How can a small protein grip a helical surface where oily side chains lie scattered among histidines and glutamines? Covering the nonpolar patches also takes water away from their polar neighbours, which then need new partners. That is the problem this site on an ABM domain-containing protein from Deinococcus poses for a 68-residue minibinder.

Target sequence: MSPQSMLTSPQHPRRTTMVISHGTLSASAEHAAHLRQLLVHIAQATRQEDGCLLYLVSEDLSQPGHFLITEHWDNLGAMHTHLALPGVTQAIDALKHLNVTDLKITAYEAGEAINIMG

Starting binder: PSEEKREEGLAYWKRDKAKLYEKLLVALFKENLESPESDWDEIFPKYEKLLEEGLAKIRKRAEEIAAQ

In silico complex, binder last:
Amino acid sequence: MSPQSMLTSPQHPRRTTMVISHGTLSASAEHAAHLRQLLVHIAQATRQEDGCLLYLVSEDLSQPGHFLITEHWDNLGAMHTHLALPGVTQAIDALKHLNVTDLKITAYEAGEAINIMG
Amino acid sequence: PSEEKREEGLAYWKRDKAKLYEKLLVALFKENLESPESDWDEIFPKYEKLLEEGLAKIRKRAEEIAAQ
């Protein structure tokens, strides 16, 4: 099956695959409050970017200082453009300043949505 | 005001808002990198205020465009 045959649906004219990502990171108690503030600002700015469909920062209720970043991007190219922005580069450097050494982000090309509940 | 001008104002709002957020994010994190962490509590409210002020100016200009 060639890629061109998949591009012809007039009801869903998406030419790219949506990307979902999951990031994890943590800070010690000494740095956690400042990491929370940095993550709030990162999320606020990222939501304004072209191709950002969702950007949520959550803290694990049972593990203070442990955070989850949930992202939906219109396509992988939008995510790569985001990662190249000076604001993101500066944010990553700021995380190192807080001794955050466990940042891990994994992205997946999303398949067809399946309604499980609702 | 025409639909074209309302659309123009909305496009201005979205574009310039995104530019402001990126500009201030860069400045905020650069200042954090150059300052000891003990100063960060003073730095964050400063940039939050600059963001609020910048958004108000952009919103006003977008409304002016939409009303032309």
């Amino acid at each position: 099956m060639s890629p061109q045959s998949m591009l012809t649906s007039p009801q869903h004219p998406r030419r790219t695959t949506m990307v979902i990502s999951h990031g994890t990171l943590s800070a010690s108690a000494e740095h956690a409050a400042h990491l929370r503030q940095l993550l709030v600002h990162i999320a606020q700015a990222t939501r304004q970017e072209d191709g950002c469909l969702l950007y949520l920062v959550s803290e694990d209720l049972s593990q203070p200082g442990h955070f989850l970043i949930t992202e939906h991007w219109d396509n992988l190219g939008a995510m790569h453009t985001h990662l190249a922005l000076p604001g993101v580069t500066q944010a990553i450097d700021a995380l190192k300043h807080l001794n955050v050494t466990d940042l891990k982000i994994t992205a997946y090309e999303a398949g067809e949505a399946i309604n499980i509940m609702g | 005001p025409s639909e074209e001008k309302r659309e123009e104002g909305l496009a201005y709002w979205k574009r310039d808002k995104a530019k402001l957020y990126e500009k201030l994010l860069v400045a905020l994190f650069k200042e954090n990198l150059e300052s000891p962490e003990s100063d960060w509590d003073e730095i964050f409210p400063k940039y939050e205020k600059l963001l609020e002020e910048g958004l108000a100016k952009i919103r006003k200009r977008a409304e002016e465009i939409a009303a032309q």

Every structure and binding outcome here comes from prediction, not measurement. Each round is compared with the baseline, the best design so far. Replacements are always in the binder, and the residues they contact belong to the target.

Q: Round 1 tries Y21N, F29V and L33K. Tyr21 rests on target Gln44, Ala45 and Gln48, Phe29 on a patch including Leu38, Ile42 and Ala91, and Leu33 on Asp93 and His97. What would you anticipate?

A: A large predicted decline. The binder cannot be placed reliably, so its new contacts are unknown. Losing so much nonpolar surface at once is a plausible cause.

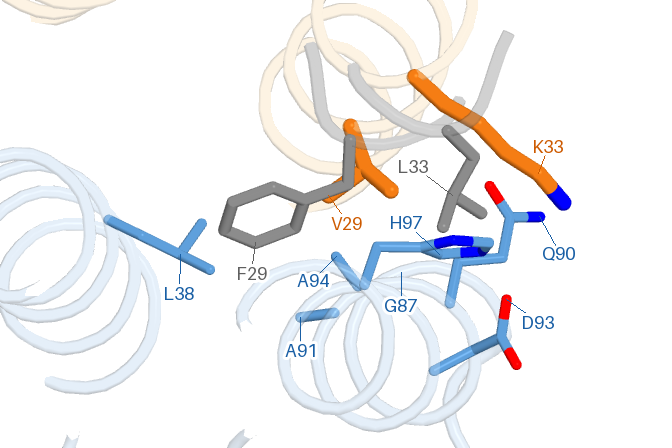
F29V and L33K near target Leu38, Ala91, Asp93 and His97, with old side chains gray, new ones orange and target residues blue. Only one of the repeated predictions is pictured each time, with dashes for its possible hydrogen bonds; the description keeps to bonds found in a majority of the models.

Q: Round 2 brings E22Q, N32L and D41E. Glu22 hydrogen-bonds to the target's Gly87 backbone, Asn32 grazes His97, and Asp41 hydrogen-bonds to His34. Worth it?

A: Probably, yes. A gain in binding is predicted, and this becomes the baseline. Gln22 and Leu32 make only faint contact, while Glu41 keeps the His34 bond. Elsewhere, binder Val26 meets target Gln90, and binder Glu37 no longer lies near target Glu30. Reduced repulsion may help, but no single replacement can be credited.

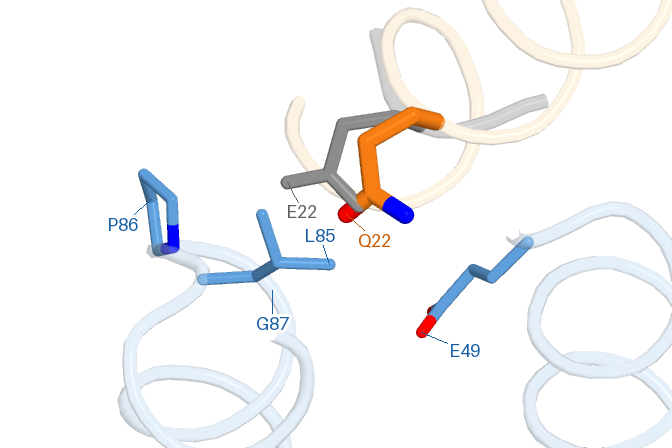
E22Q beside target Glu49, Leu85 and Gly87.

Q: Leu25 lies against target His41 and Ala45, Glu37 hydrogen-bonds to His31 and His34, and Trp40 covers His34, Leu38, His97 and Leu98. Is the binder improved by round 3's L25M, E37Y and W40L?

A: It appears not; predicted binding worsens sharply. Met25 reaches Ile42, and Tyr37 bonds to the His97 backbone, but the bonds to His31 and His34 from that position vanish. Leu40 retains only His34. These losses probably outweigh the additions.

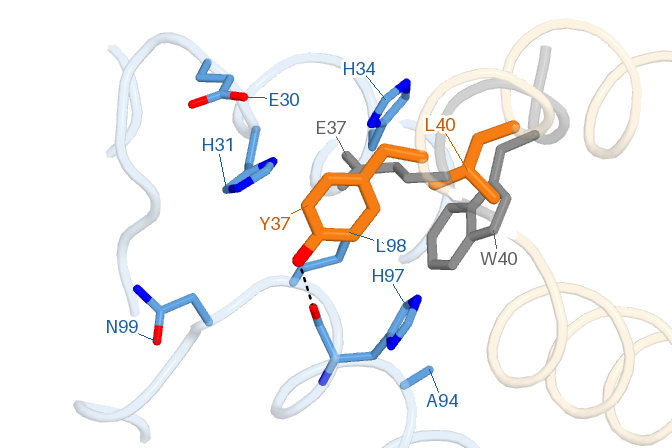
E37Y and W40L among target His31, His34, His97 and Leu98.

Q: Round 4 makes Y21W and L28F, where Tyr21 sits along target Gln44, Ala45 and Gln48 and Leu28 touches His41. Helps, hurts, or neutral?

A: Hurts badly, by prediction. Trp21 keeps the same partners and Phe28 adds Leu38, but binder Glu48 loses its hydrogen bond to target His41. The bulkier side chains may disturb the fit there.

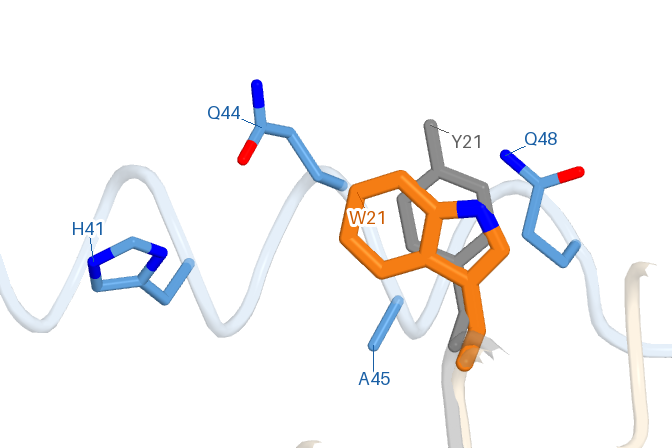
Y21W with target His41, Gln44, Ala45 and Gln48.

Q: What would you expect from Y21E and K30E in round 5? Tyr21 spans target Gln44, Ala45 and Gln48, while Lys30 only brushes Gln90.

A: A steep drop in modelled binding. Glu21 holds only Ala45, and Glu30 stays peripheral. A carboxylate is probably a poor substitute for a broad ring lying against glutamines.

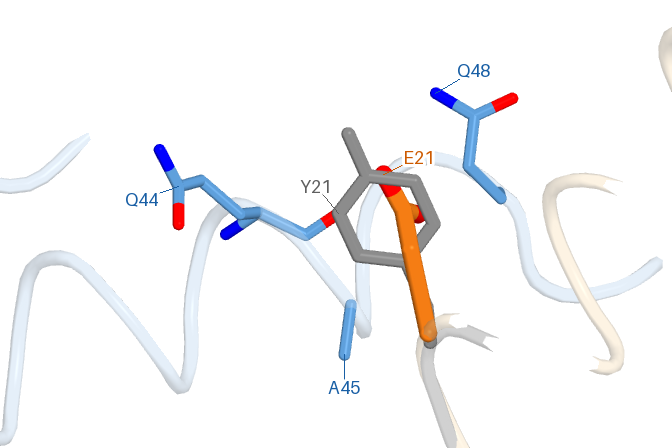
Y21E facing target Gln44, Ala45 and Gln48.

Q: Gln22 skims target Glu49, Leu85 and Gly87, Leu32 hardly reaches Leu38, and Leu33 rests on Asp93 and Ala94. Are Q22E, L32D and L33E worth making in round 6?

A: Not for binding; essentially no change is expected, and the baseline stays. Glu22 bonds to the Gly87 backbone and Asp32 to His34, but Glu22 and Glu33 sit near the target's acidic Glu49 and Asp93. New bonds and repulsions may cancel.

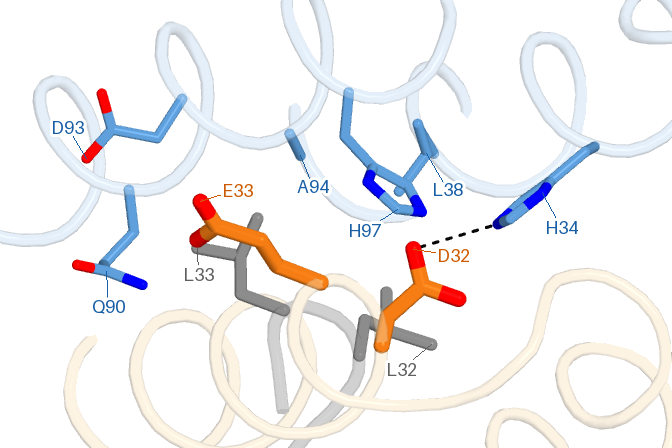
L32D and L33E near target His34, Leu38, Asp93 and His97.

Q: Does round 7, with L25F and E41D, improve the binder? Leu25 contacts target His41 and Ala45, and Glu41 hydrogen-bonds to His34.

A: It appears so; predicted binding improves, and both replacements enter the baseline. Phe25 keeps leucine's partners and adds Ile42 and Gly87, while binder Phe29 gains target Ala94. Asp41 preserves the His34 bond, so fuller packing by the ring is the likelier explanation, though it is not tested alone.

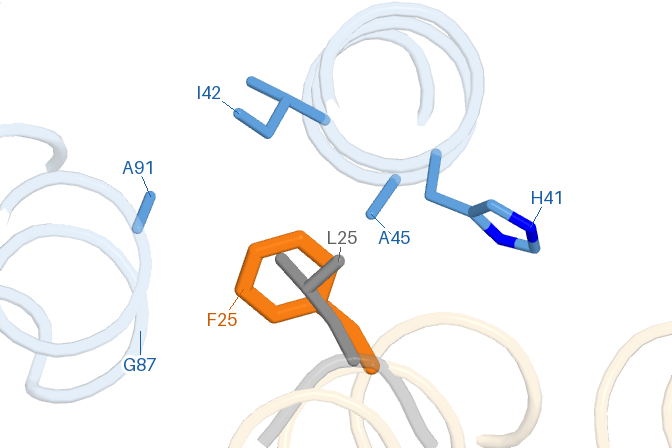
L25F against target His41, Ile42, Ala45 and Gly87.

Q: Leu33 leans on target Gln90, Asp93 and Ala94, and Glu48 hydrogen-bonds to His41. Rate round 8's L33Y and E48V: helps, hurts, or neutral?

A: Hurts, in the model. Tyr33 keeps Asp93 and bonds through its own backbone to His97, while Val48 scarcely reaches His41. Valine's side chain cannot hydrogen-bond, which may explain part of the loss.

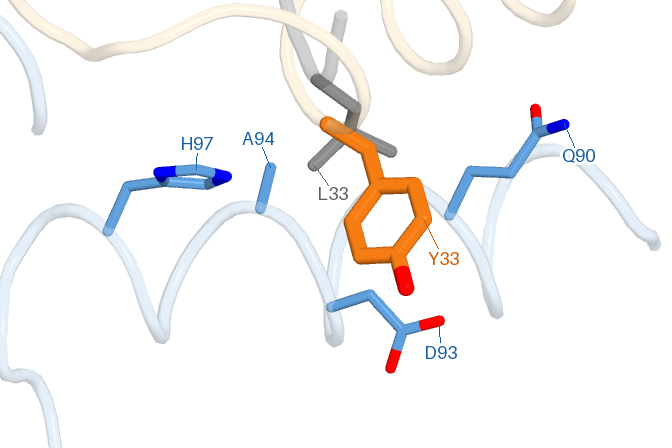
L33Y beside target Gln90, Asp93, Ala94 and His97.

Q: Round 9 tries V26A, S35K and E37S. Val26's backbone bonds to target Gln90, the loop residue Ser35 grazes His97, and Glu37 bonds to His31 and His34. What outcome would you anticipate?

A: A large computed decline. Lys35's backbone bonds to His97, but Ala26 and Ser37 are left with glancing contacts. Serine seems too short to bridge the histidines.

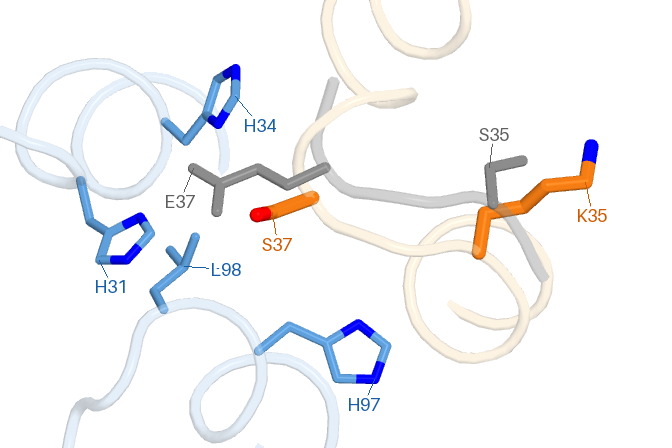
E37S and S35K with target His31, His34, His97 and Leu98.

Q: Consider A18G, E37R and F44M for round 10. Ala18 brushes target Gln48, Glu37 bridges His31 and His34, and Phe44 covers Gln37, Leu38 and His41. Worth it?

A: Probably not; binding is predicted to fall. Arg37 bonds to His31 but not His34, and Met44 shifts to His34 and Gln37, leaving Leu38 and His41. Either could contribute, and Gly18 may loosen its helix.

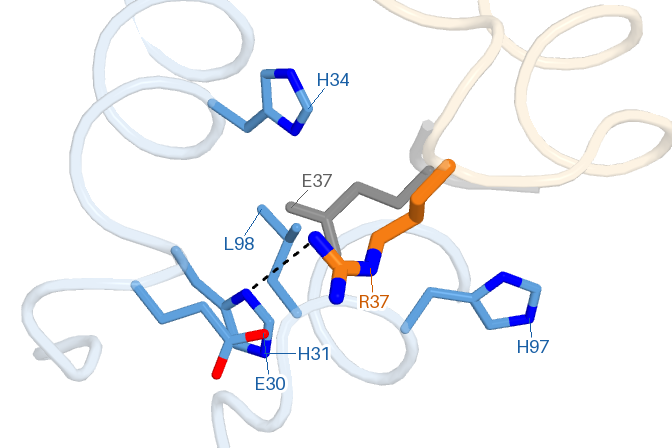
E37R near target Glu30, His31, His34 and His97.

Q: Tyr21 meets target Gln44, Ala45 and Gln48, Leu33 meets Gln90, Asp93 and Ala94, and Asp41 bonds to His34. Is the binder improved by Y21R, L33F and D41P in round 11?

A: It appears not; predicted binding is far worse, and no dependable arrangement of the complex emerges. Proline may disrupt the binder's second helix, compounding the loss of the tyrosine ring.

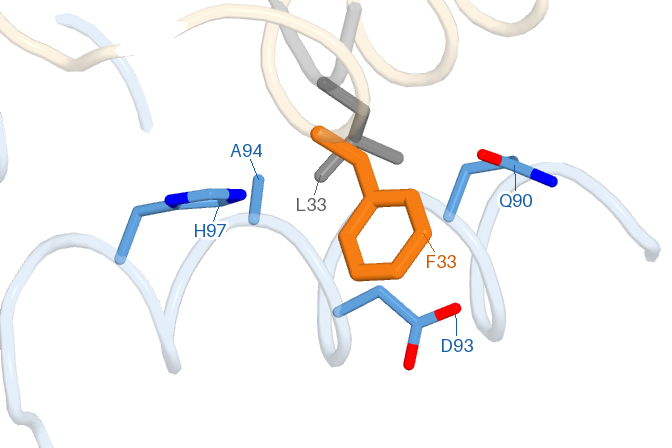
L33F by target Gln90, Asp93, Ala94 and His97.

Q: Round 12 makes F25H, L32I and L33M. Phe25 nestles against target His41, Ile42, Ala45 and Gly87, Leu32 skims Leu38 and His97, and Leu33 touches Gln90, Asp93 and Ala94. Helps, hurts, or neutral?

A: Hurts greatly, as computed. His25 bonds to the Gly87 backbone but loses His41, Ile32 has no lasting contact, and Met33 trades Gln90 for His97. A polar ring at position 25 may be costly to bury beside Ile42.

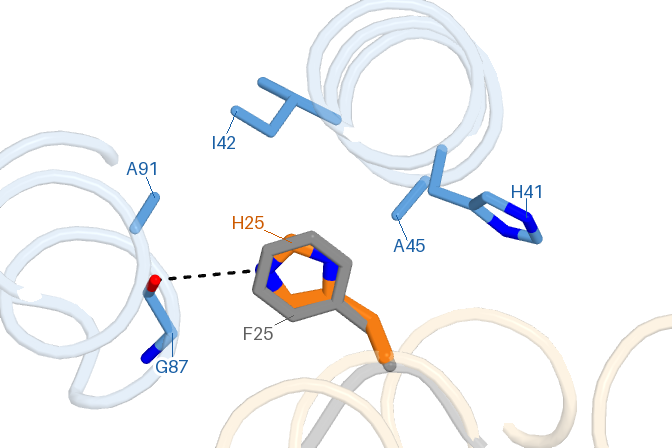
F25H among target His41, Ile42, Ala45 and Gly87.

Q: What would you anticipate from round 13's F25L, E48M and L51F? Phe25 spans target His41, Ile42, Ala45 and Gly87, Glu48 bonds to His41, and Leu51 just reaches Gln44.

A: A large fall in predicted binding. Phe51 gains His41, but Leu25 misses Ile42 and Met48 gives up the hydrogen bond. Added nonpolar contact apparently cannot offset those losses.

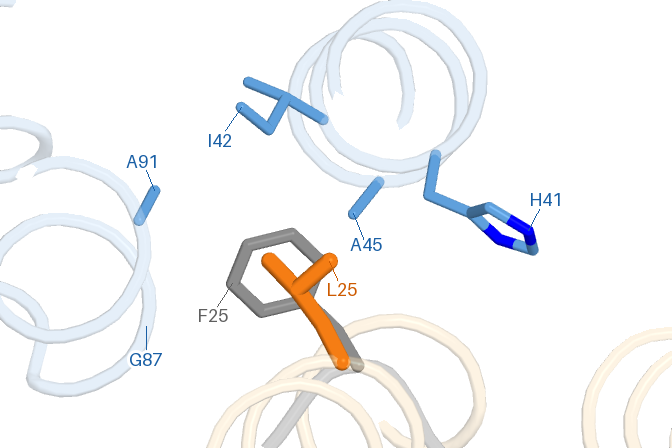
F25L facing target His41, Ile42, Ala45 and Gly87.

Q: Leu33 rests on target Gln90, Asp93 and Ala94, and Trp40 on His34, Leu38, His97 and Leu98. Are L33S and W40E worthwhile in round 14?

A: Probably not; much weaker binding is expected. Ser33 keeps only Asp93, and Glu40 only His34, now with a hydrogen bond. Uncovering the target's leucines is a likely cost.

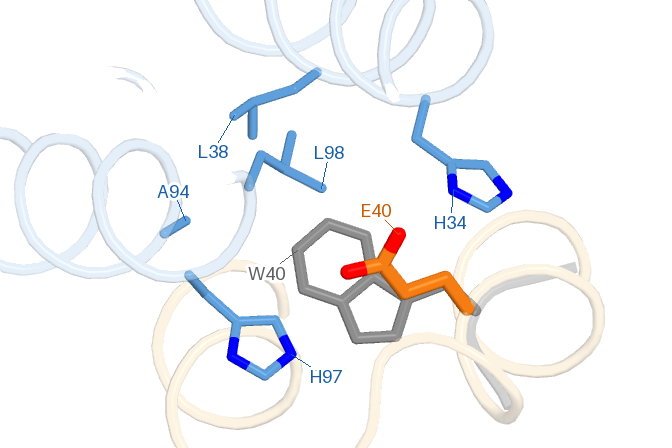
W40E with target His34, Leu38, His97 and Leu98.

Q: Do K17Y and F25Y improve the binder in round 15? Lys17 grazes target Gln48, and Phe25 contacts His41, Ile42, Ala45 and Gly87.

A: It appears not; modelled binding worsens greatly. Tyr17 settles on Gln48, and Tyr25 bonds to the Gly87 backbone while leaving His41. Accommodating the hydroxyl may displace the ring, though the contacts hardly explain so large a drop.

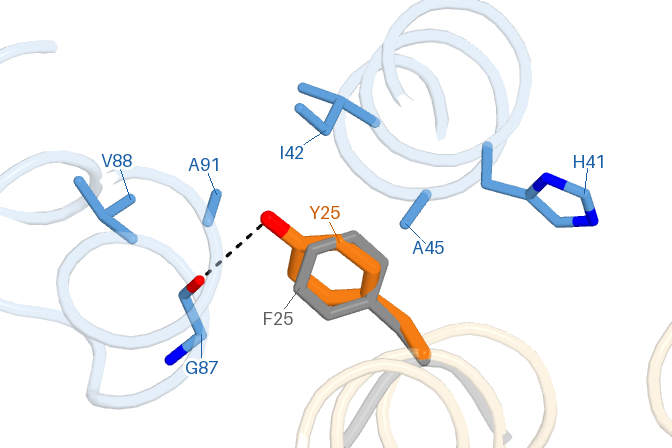
F25Y near target His41, Ile42, Ala45 and Gly87.

Q: Tyr21 lies along target Gln44, Ala45 and Gln48, Leu28 touches His41, and Glu37 bonds to His31 and His34. Rate Y21A, L28F and E37L in round 16: helps, hurts, or neutral?

A: Hurts, by a wide predicted margin. Ala21 keeps only Gln48, and Leu37 forfeits the histidine bonds. Phe28 adds Leu38 but, as in round 4, binder Glu48 loses its bond to target His41. These losses probably accumulate.

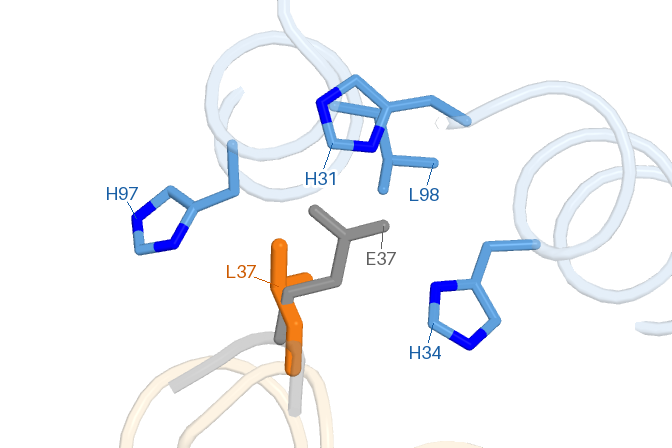
E37L beside target His31, His34, His97 and Leu98.

Q: Round 17 pairs F25Y with E37D. Phe25 sits against target His41, Ile42, Ala45 and Gly87, and Glu37 bridges His31 and His34. What would you expect?

A: A large predicted decline. Tyr25 again exchanges His41 contact for a Gly87 backbone bond, and Asp37 bonds to His97 instead of its predecessor's partners. This suggests that reach matters at position 37, although the tyrosine could account for the drop.

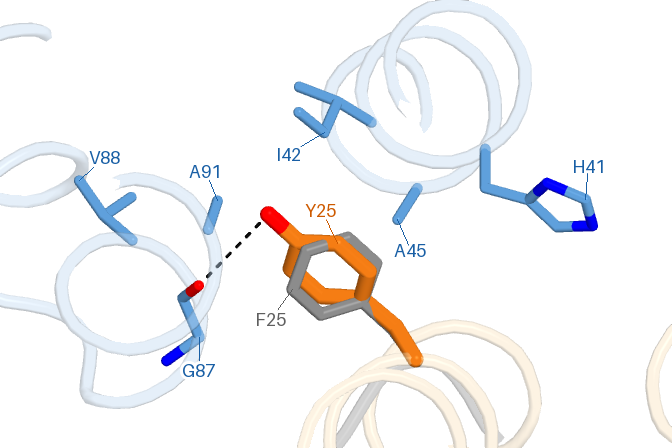
F25Y with target His41, Ile42, Gly87 and Val88.

The best design overall comes from round 7 and is predicted to bind far better than the start. It carries E22Q, L25F and N32L, with position 41 back at aspartate.

Final binder: PSEEKREEGLAYWKRDKAKLYQKLFVALFKELLESPESDWDEIFPKYEKLLEEGLAKIRKRAEEIAAQ

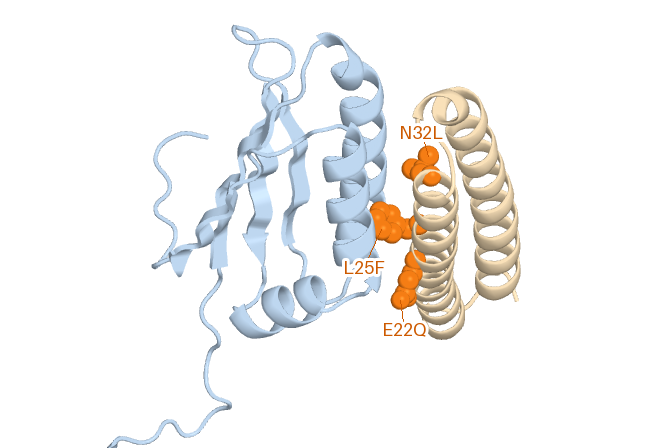
The final complex, with the target pale blue, the binder pale orange and side chains that differ from the start as orange spheres.

Q: What does this target want from a binder?

A: The predictions favor a nonpolar core flanked by acidic partners for the target's histidines, though every round combines replacements, so individual roles are inferred. On the binder's first helix, Phe25 and Phe29 cover the patch around target Ile42, Tyr21 lies along Gln44, Ala45 and Gln48, and Leu28 and Leu33 add aliphatic contact. On the second, the aromatic Trp40 and Phe44 share target Leu38. Binder Glu37 bonds to target His31 and His34, an aspartate or glutamate at 41 to His34, and binder Glu48 to His41.

Binder positions 22 and 32 appear more tolerant. The predictions disfavor designs that shrink the interface aromatics, put a polar ring at 25, enlarge 21 and 28 together, or give up the glutamates at 37 and 48.